Student: The target is a DUF4468 domain-containing protein from Flavobacterium sp. 38-13.

Target sequence: MKNYYSLAFLFIFFNMNSQIDSLKMNVDGFPKIENQLSGVSKSEIHDRVKSWINRTFREPANVLKAEEKGSYIRIAATSSFTFKYMGNTTYDYDYNVEIDINDESWSYRIFDVSMYRQRIPEYFYDSKGRMRTGKMYLKIRESFLNDVNRIYFSLNEFINK

Starting minibinder: MREEIERAFNRLLNKLLRKAREKGDPEAIFLAHLLKKKREKWLRGEISDEDFEKVMRALRAEI

Computed backbone of the complex, before any changes:
């Protein structure tokens, strides 16, 4: 039995067991995702989301756009990702997140996502709702989705400490 | 040489912006922004004249 089960394998295995699926994009954007969290009140979930905002964003007060105590949070922020196409290129995007909070559950919806004045998903899907398949589209899409999910998984880590 | 590269950049950028406007093609918008980002690296000396010309040739072949 070899020890090729390094920190990388443990990390992969741990993430697979964290019980959430990745966010997936379709022609209408990102569907809202619902998560259960046994034994945690809405007040505590709300505090954990606030902690995530304070620890994750450089200017938390500017990111937080709406709050209903113990039940709702909305943020608006900018993120970036790097993709390899003729060398490394970094794109920026703006996004909003809505989080609805209940006792023992929370939901996450990323929306109003835009890159360079193009609304997502309109960049990745044509007017007939078909995914664009050009090589550049696929590279950008992959890196963009990885970054969108990095943000979402980061929140999940804070909520599930 | 740099003046020629700048003129080539401006021609390609204008072609991409026209394609974006006329066709409503979001790829042309992102290619224009990719081209602008590569030019900024070129101006900072992070990529060579030759490498920037290579980028422009590859982008021209994409359209």
């Amino acid at each position: 039995m070899k020890n090729y089960y390094s920190l990388a394998f443990l990390f992969i295995f741990f993430n697979m067991n964290s019980q959430i699926d990745s966010l997936k994009m379709n022609v209408d954007g990102f569907p809202k995702i619902e998560n259960q969290l046994s034994g945690v009140s809405k007040s505590e979930i709300h505090d954990r989301v606030k902690s995530w905002i304070n620890r994750t964003f450089r200017e938390p007060a500017n990111v937080l756009k709406a709050e209903e105590k113990g039940s709702y949070i909305r943020i608006a922020a900018t993120s970036s990702f790097t993709f390899k196409y003729m060398g490394n290129t970094t794109y920026d995007y703006d996004y909003n997140v809505e989080i609805d909070i209940n006792d023992e559950s929370w939901s996450y919806r990323i929306f109003d996502v835009s890159m360079y004045r193009q609304r997502i998903p309109e960049y990745f899907y044509d007017s007939k709702g078909r995914m664009r398949t050009g090589k550049m589209y696929l590279k950008i899409r992959e890196s963009f989705l990885n970054d969108v999910n990095r943000i979402y998984f980061s929140l999940n880590e804070f909520i599930n400490k | 040489m740099r003046e020629e590269i700048e003129r080539a950049f401006n021609r390609l950028l204008n072609k991409l912006l026209r394609k974006a406007r006329e066709k409503g093609d979001p790829e042309a918008i992102f290619l224009a922004h990719l081209l602008k980002k590569k030019r900024e690296k070129w101006l900072r000396g992070e990529i060579s004249d030759e490498d920037f010309e290579k980028v422009m040739r590859a982008l021209r072949a994409e359209i």

All structures and binding effects discussed here are computed predictions, not measurements.

What does p.Asp25Ser + p.Phe30Leu + p.Lys36Arg do to the binder?

Tutor: Loop residue Asp25 and helix 2 residues Phe30 and Lys36 have no assignable partners, since the starting design has no reliable placement on the target. Predicted binding is weaker. The variant cannot be placed either, so contacts offer no explanation. The start remains our baseline, the design each round builds on.

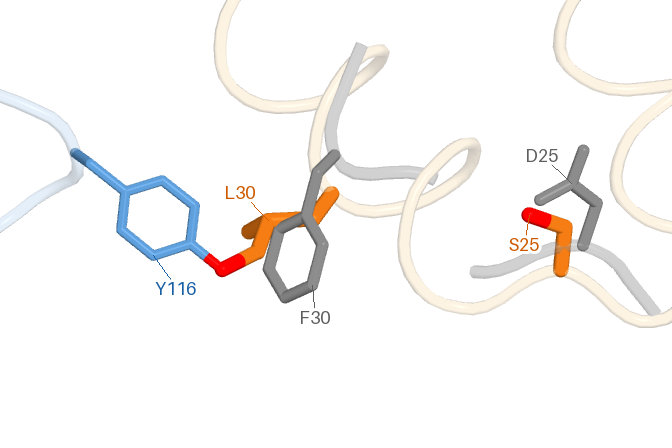
Substitutions p.Phe30Leu + p.Asp25Ser near target Tyr116, with the old binder overlaid on the new pose, old side chains gray, new ones orange and target residues blue. Each close-up shows one of several predicted models, with close polar atoms joined by dashes; a bond that most other predictions lack is treated as absent in the text.

Student: What about p.Lys41Arg in helix 2?

Tutor: Lys41 likewise has no defined partner. Predicted binding is essentially unchanged, and the placement stays uncertain.

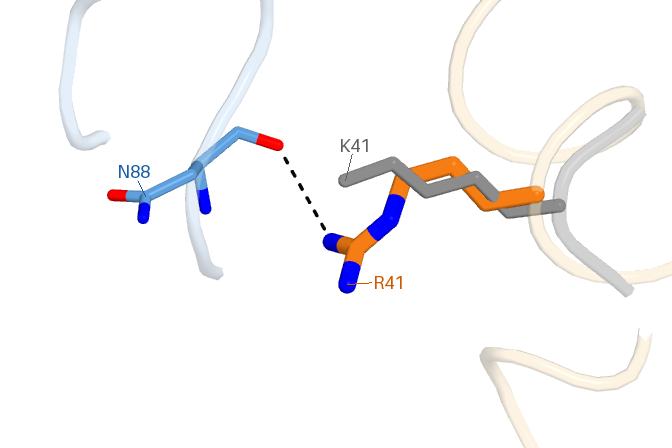
Substitution p.Lys41Arg with target Asn88.

Student: And p.Phe30Leu alone?

Tutor: Phe30's contacts are unknown, and replacing it is predicted to impair binding. There is still no trustworthy complex to show why.

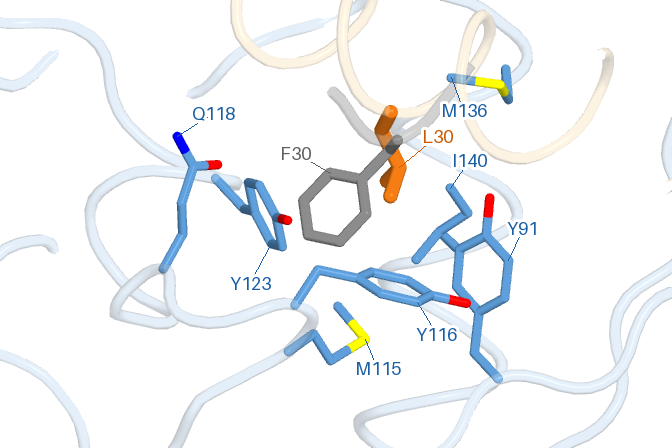
Substitution p.Phe30Leu with target Tyr91, Tyr123 and Ile140.

Student: What happens with p.Phe30Leu + p.Leu34Phe + p.Ile47Lys?

Tutor: Phe30 and Leu34 lie in helix 2 and Ile47 in the following loop, all without known partners. Predicted binding is far stronger, and this becomes the baseline. A defined interface appears: Leu30 nestles among target Tyr91, Tyr123, Tyr137 and Ile140, its backbone hydrogen-bonding to Tyr91. Phe34 meets target Phe83, Tyr85, Thr89 and Met136, while Lys47 bonds to the target's Met86 backbone. Burying nonpolar side chains in this aromatic-rich surface probably helps, though no substitution can take sole credit.

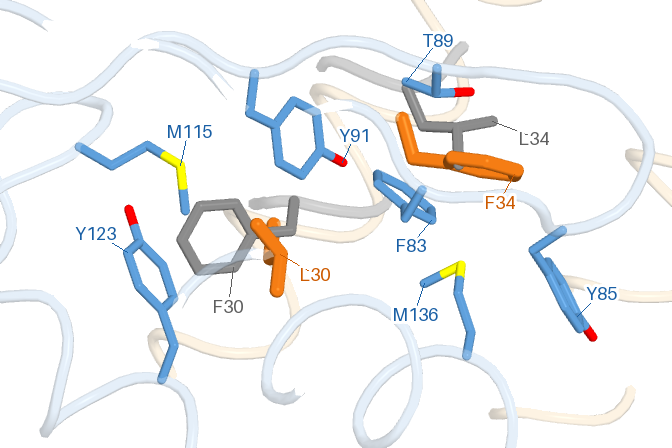
Substitutions p.Phe30Leu + p.Leu34Phe with target Phe83, Tyr91, Tyr123 and Met136.

Student: How about p.Ile29Trp + p.Leu31Ile + p.Phe34Met?

Tutor: On helix 2, Ile29 touches target Gln118 and Tyr123, Leu31 touches target Met136 and Tyr137, and Phe34 occupies the patch just described. The combination is predicted to impair binding greatly. Trp29 and Met34 keep the same partners, but Ile31 loses Tyr137, and contacts shift elsewhere. Poorer shape matching is plausible, since all three remain hydrophobic.

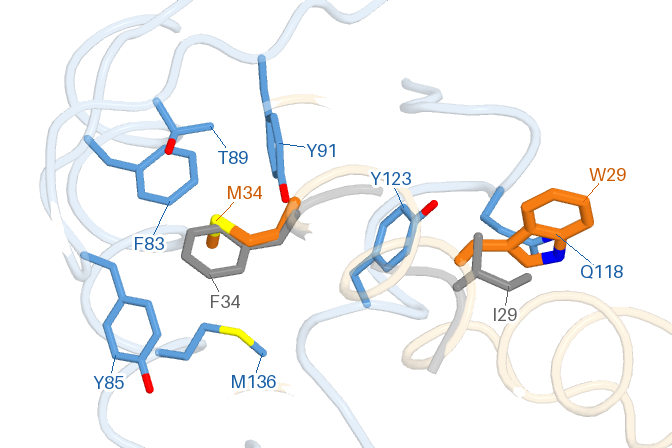
Substitutions p.Phe34Met + p.Ile29Trp with target Phe83, Gln118 and Tyr123.

Student: What does p.Lys37Ile + p.Lys38Glu + p.Val55Arg do?

Tutor: In helix 2, Lys37 lies against target Thr89 and Tyr91 and hydrogen-bonds to the Thr90 backbone, while Lys38 bonds to target Thr89 and the Met86 backbone. Val55, in helix 3, rests on that methionine. Predicted binding is much weaker, with no reliable placement. Neither isoleucine nor glutamate can donate lysine's side-chain hydrogen bonds, and arginine brings charge to a nonpolar contact, so any of them could contribute.

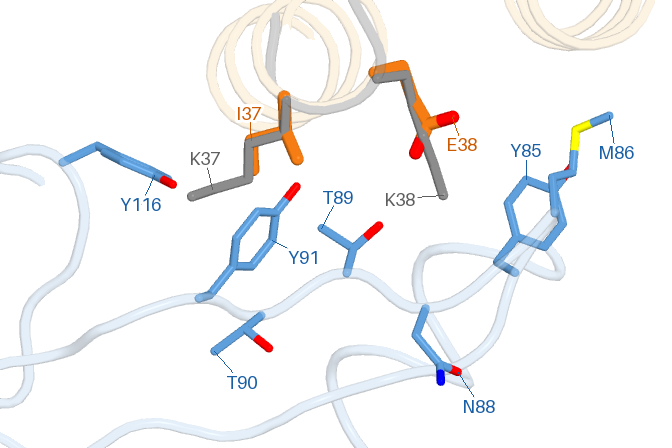
Substitutions p.Lys37Ile + p.Lys38Glu overlaid on the earlier pose, with target Met86, Thr89 and Thr90.

Student: And p.Leu30Gly + p.Phe34Asp + p.Lys38Leu?

Tutor: Leu30 and Phe34 cover the target's aromatic patches, and Lys38 holds target Met86 and Thr89. This round is predicted to impair binding severely, leaving the complex undefined. Removing nonpolar bulk, putting an acid against a greasy surface and losing a hydrogen-bond donor are all likely costs.

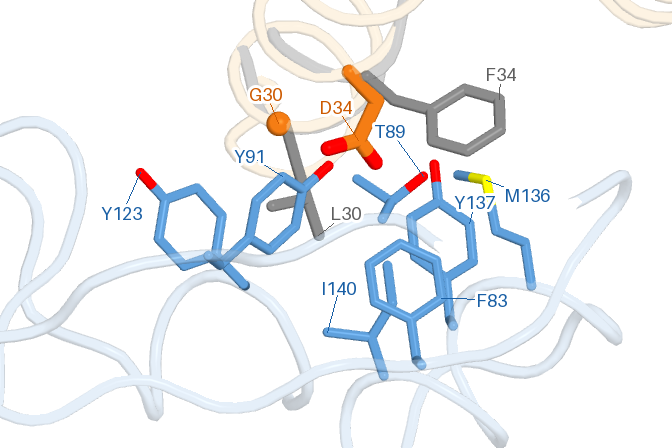
Substitutions p.Leu30Gly + p.Phe34Asp overlaid on the earlier pose, with target Phe83, Tyr91 and Met136.

Student: What about p.Lys38Leu by itself?

Tutor: This isolates the lysine bonded to target Thr89 and the Met86 backbone. Predicted binding is far weaker. Leu38 only grazes Met86, and binder Lys37 loses its bond to target Thr90. New contacts elsewhere, including a salt bridge from binder Asp25 to target Arg132, do not compensate. This edge of the target appears to need a long hydrogen-bond donor.

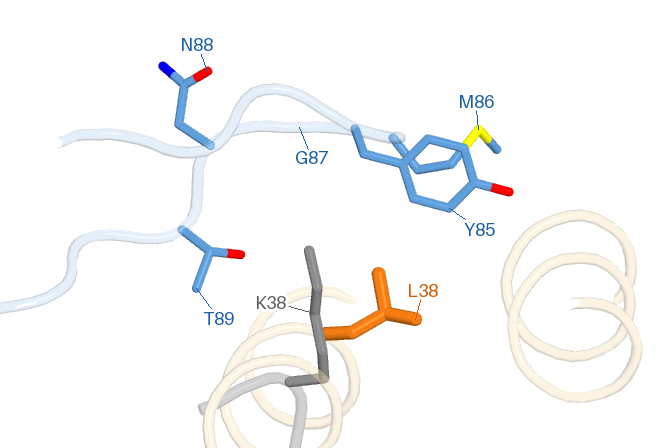
Substitution p.Lys38Leu with target Met86 and Thr89.

Student: How does p.Glu27Trp fare?

Tutor: Glu27, early in helix 2, touches target Tyr137 and forms a salt bridge with target Arg132. Predicted binding stays about the same, so the baseline stands. Trp27 lies against target Met136, Tyr137 and Ile140, while binder Leu30 loses its backbone bond to target Tyr91. Added packing may roughly offset the lost polar contacts.

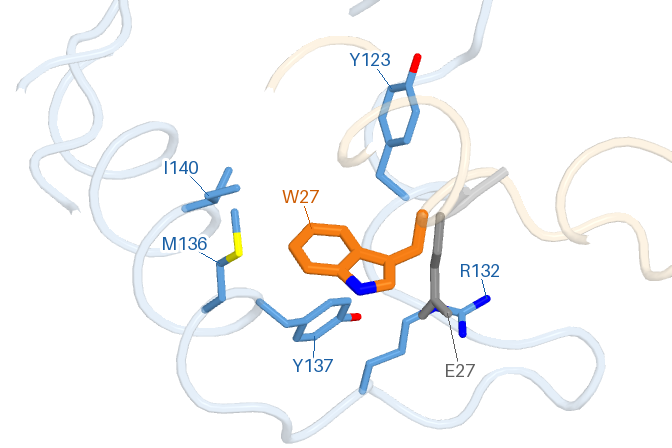
Substitution p.Glu27Trp with target Arg132, Tyr137 and Ile140.

Student: And p.Leu31Val?

Tutor: Leu31 sits against target Met136 and Tyr137. Valine is predicted to impair binding sharply, and the binder has no dependable position. Shorter and branched nearer the backbone, valine may fit those residues poorly, and it also favors helices less.

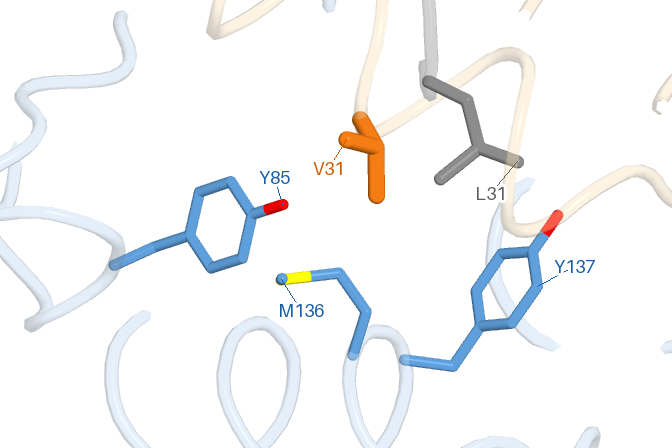
Substitution p.Leu31Val with target Met136 and Tyr137.

Student: What comes of p.Leu30Arg + p.Lys38Gln + p.Lys41Asp?

Tutor: Leu30 sits among the target's tyrosines, Lys38 bonds to target Met86 and Thr89, and Lys41 bonds to the target's Asn88 backbone. Predicted binding is much weaker, and no contacts can be assigned. Burying arginine's charge could be costly, as could shortening the lysines, but these effects cannot be separated.

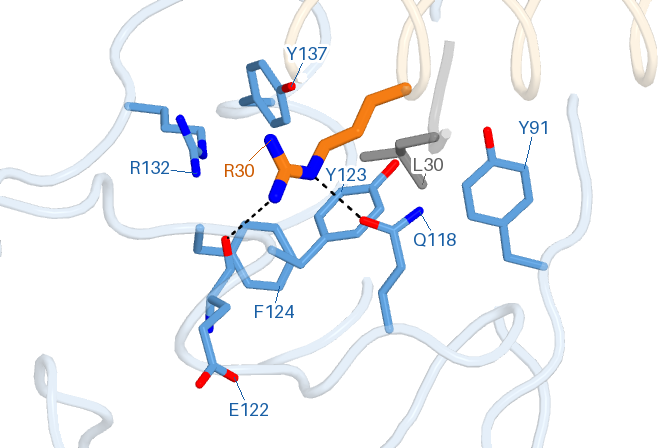
Substitution p.Leu30Arg with target Tyr91, Tyr123 and Tyr137.

Student: What about p.Pro26Lys?

Tutor: Pro26, at the start of helix 2, touches target Glu122 and Tyr123. The substitution is predicted to impair binding greatly. No credible placement remains, so contacts cannot explain it, though proline's rigidity may matter in this sequence.

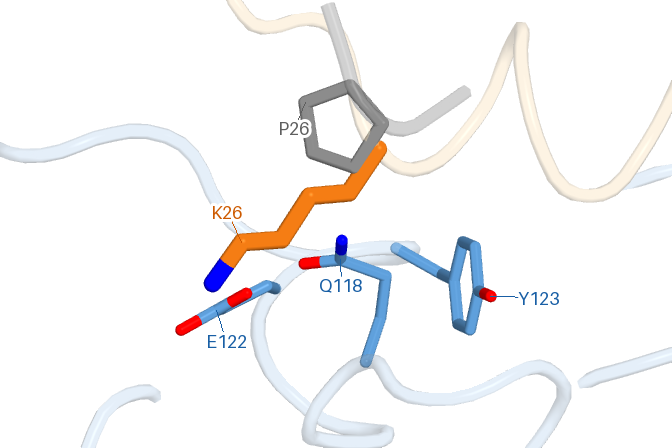
Substitution p.Pro26Lys overlaid on the earlier pose, with target Glu122 and Tyr123.

Student: And p.Phe34Tyr?

Tutor: Phe34 contacts target Phe83, Tyr85, Thr89 and Met136. Predicted binding hardly moves, so phenylalanine stays. Tyr34 keeps those partners and adds a hydrogen bond to the Tyr85 backbone, while binder Lys47 loses its bond to target Met86. The shared aromatic ring seems to be what counts.

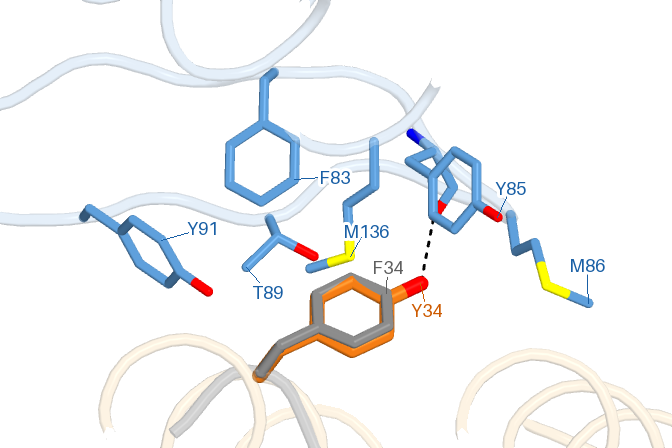
Substitution p.Phe34Tyr with target Phe83, Tyr85 and Met136.

Student: What does p.Glu27Gly do?

Tutor: It removes the side chain that touches target Tyr137 and pairs with target Arg132. This is predicted to improve binding and becomes the baseline. Gly27 makes little contact itself, but binder Asp25 takes over the Arg132 salt bridge, and Glu62 in binder helix 3 reaches target Gly134 and the Lys135 backbone. Some helix 2 packing is lost, so glycine may let the binder settle differently, which bulky tryptophan would not.

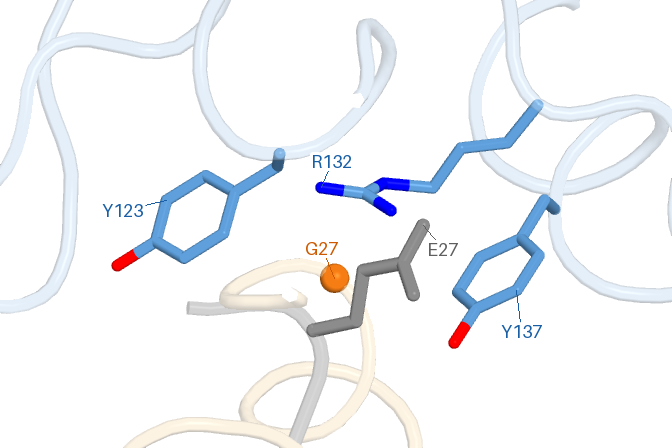
Substitution p.Glu27Gly with target Arg132 and Tyr137.

Student: How does p.Pro26Lys behave on this baseline?

Tutor: Here Pro26 touches only target Glu122. Predicted binding is stronger, and Lys26 joins the baseline. It keeps that contact and adds a salt bridge to the same glutamate. The identical substitution was very damaging beside binder Glu27, which suggests that Gly27 permits a geometry in which the charges can pair.

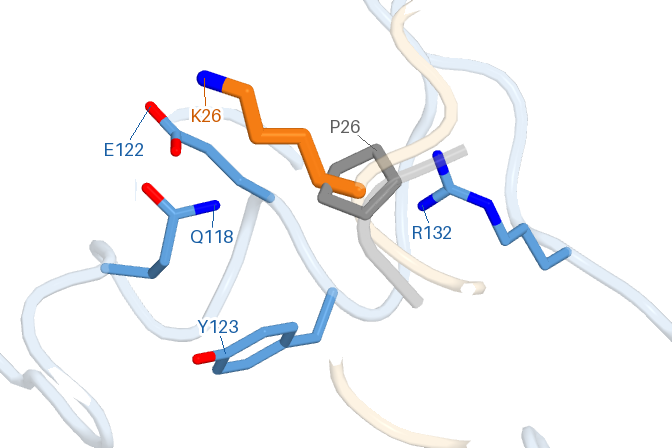
Substitution p.Pro26Lys with target Glu122 and Arg132.

Student: And p.Leu31Thr?

Tutor: Leu31 still lies against target Met136 and Tyr137. With threonine, predicted binding is far weaker. Thr31 touches Met136 and hydrogen-bonds to Tyr137, but binder Phe34 loses target Thr89 and binder Leu59 loses Met136. As with valine, a short, beta-branched side chain probably cannot reproduce leucine's fit, even with an added hydrogen bond.

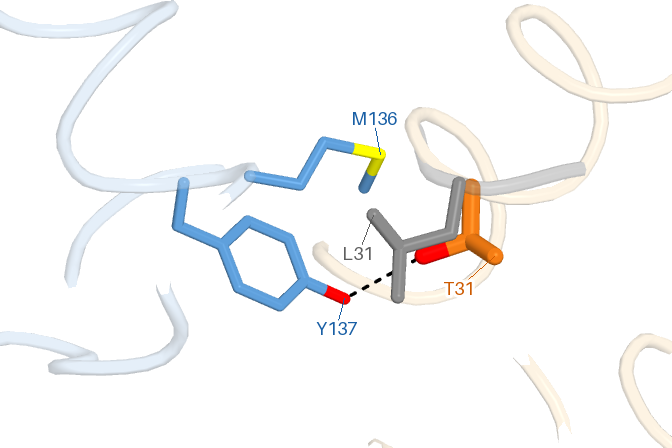
Substitution p.Leu31Thr with target Met136 and Tyr137.

Student: What does p.Lys41Arg do in this setting?

Tutor: Lys41 hydrogen-bonds to the target's Asn88 backbone. Predicted binding is about equal, and lysine stays. Arg41 merely brushes Asn88, which implies that this bond contributes little.

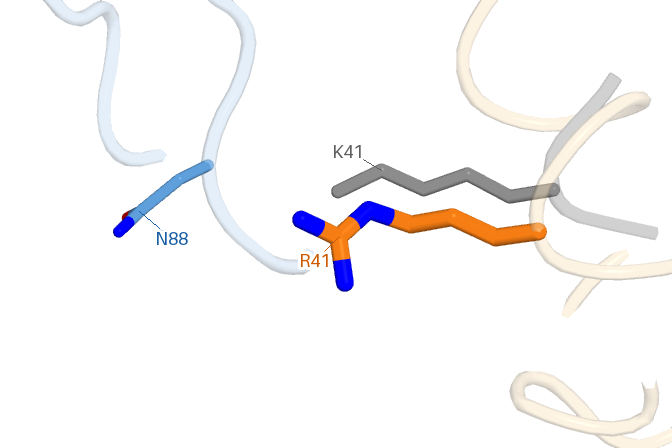
Substitution p.Lys41Arg with target Asn88.

Student: How about p.Lys15Ala + p.Ile29Leu + p.Lys37His?

Tutor: Lys15, in helix 1, has no persistent partner. Ile29 touches target Tyr123, and Lys37 engages target Thr89, Thr90 and Tyr91. There is no appreciable change in predicted binding, so the baseline holds. Ala15 remains unengaged, Leu29 shifts to target Gln118, and His37 keeps Thr89 while bonding to target Tyr116. The exchanged contacts may balance out.

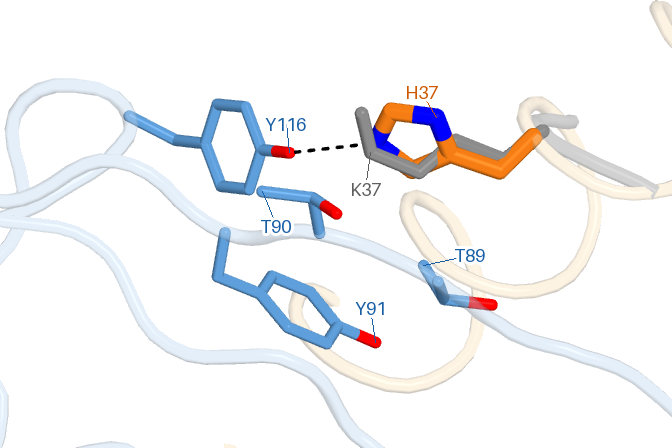
Substitution p.Lys37His with target Thr89 and Tyr116.

Student: And p.Asp25Asn + p.Gly27Glu + p.Leu31His?

Tutor: Asp25 pairs with target Arg132, Gly27's backbone bonds to target Tyr137, and Leu31 touches target Met136 and Tyr137. Together these substitutions are predicted to impair binding severely, with no reliable complex. Neutralizing the aspartate, restoring bulk at 27 and making 31 polar could each contribute.

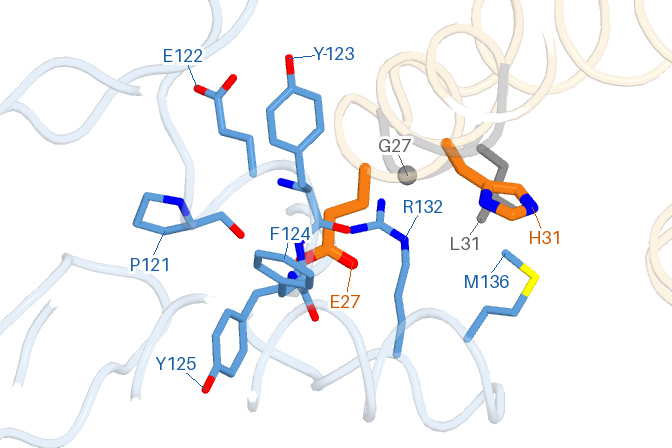
Substitutions p.Gly27Glu + p.Leu31His overlaid on the earlier pose, with target Tyr123, Arg132 and Met136.

Student: Which design is best overall?

Tutor: The one carrying p.Pro26Lys + p.Glu27Gly + p.Phe30Leu + p.Leu34Phe + p.Ile47Lys. Its modelled interface is well defined, and predicted binding is far stronger than at the start.

Its sequence: MREEIERAFNRLLNKLLRKAREKGDKGAILLAHFLKKKREKWLRGEKSDEDFEKVMRALRAEI

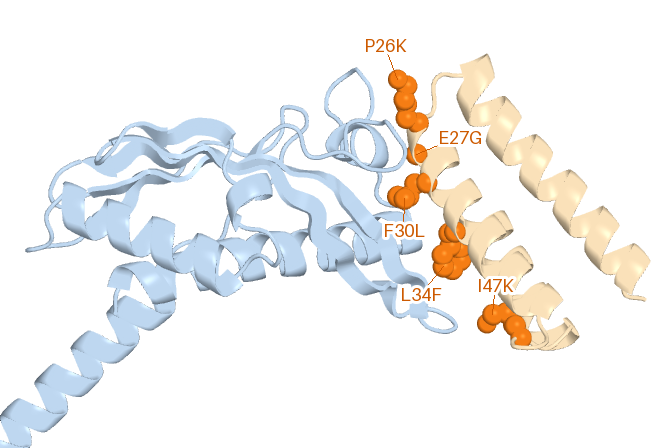
The whole final complex, with the target pale blue, the binder pale orange and side chains that differ from the start as orange spheres.

Student: What does this target want from a binder?

Tutor: The predictions favor a nonpolar core on binder helix 2: Leu30 against target Tyr91, Tyr123, Phe124 and Ile140, Leu31 against target Met136 and Tyr137, and phenylalanine or tyrosine at 34 beside target Phe83. Leu30 appears useful only in combination with other substitutions.

Polar contacts flank that core. At one end, binder Lys38 bonds to target Met86 and Thr89. At the other, with glycine at 27, binder Asp25 and Lys26 pair with target Arg132 and Glu122, respectively. Binder helix 3 adds packing against target Met86 and Met136. Binder position 41 tolerates arginine, and Leu29 and His37 are tolerated together.

The predictions disfavor short, beta-branched residues at binder position 31, leucine at 38, and Lys26 beside Glu27. Charged residues at 30 or 34 also look best avoided, although that evidence comes only from combined substitutions.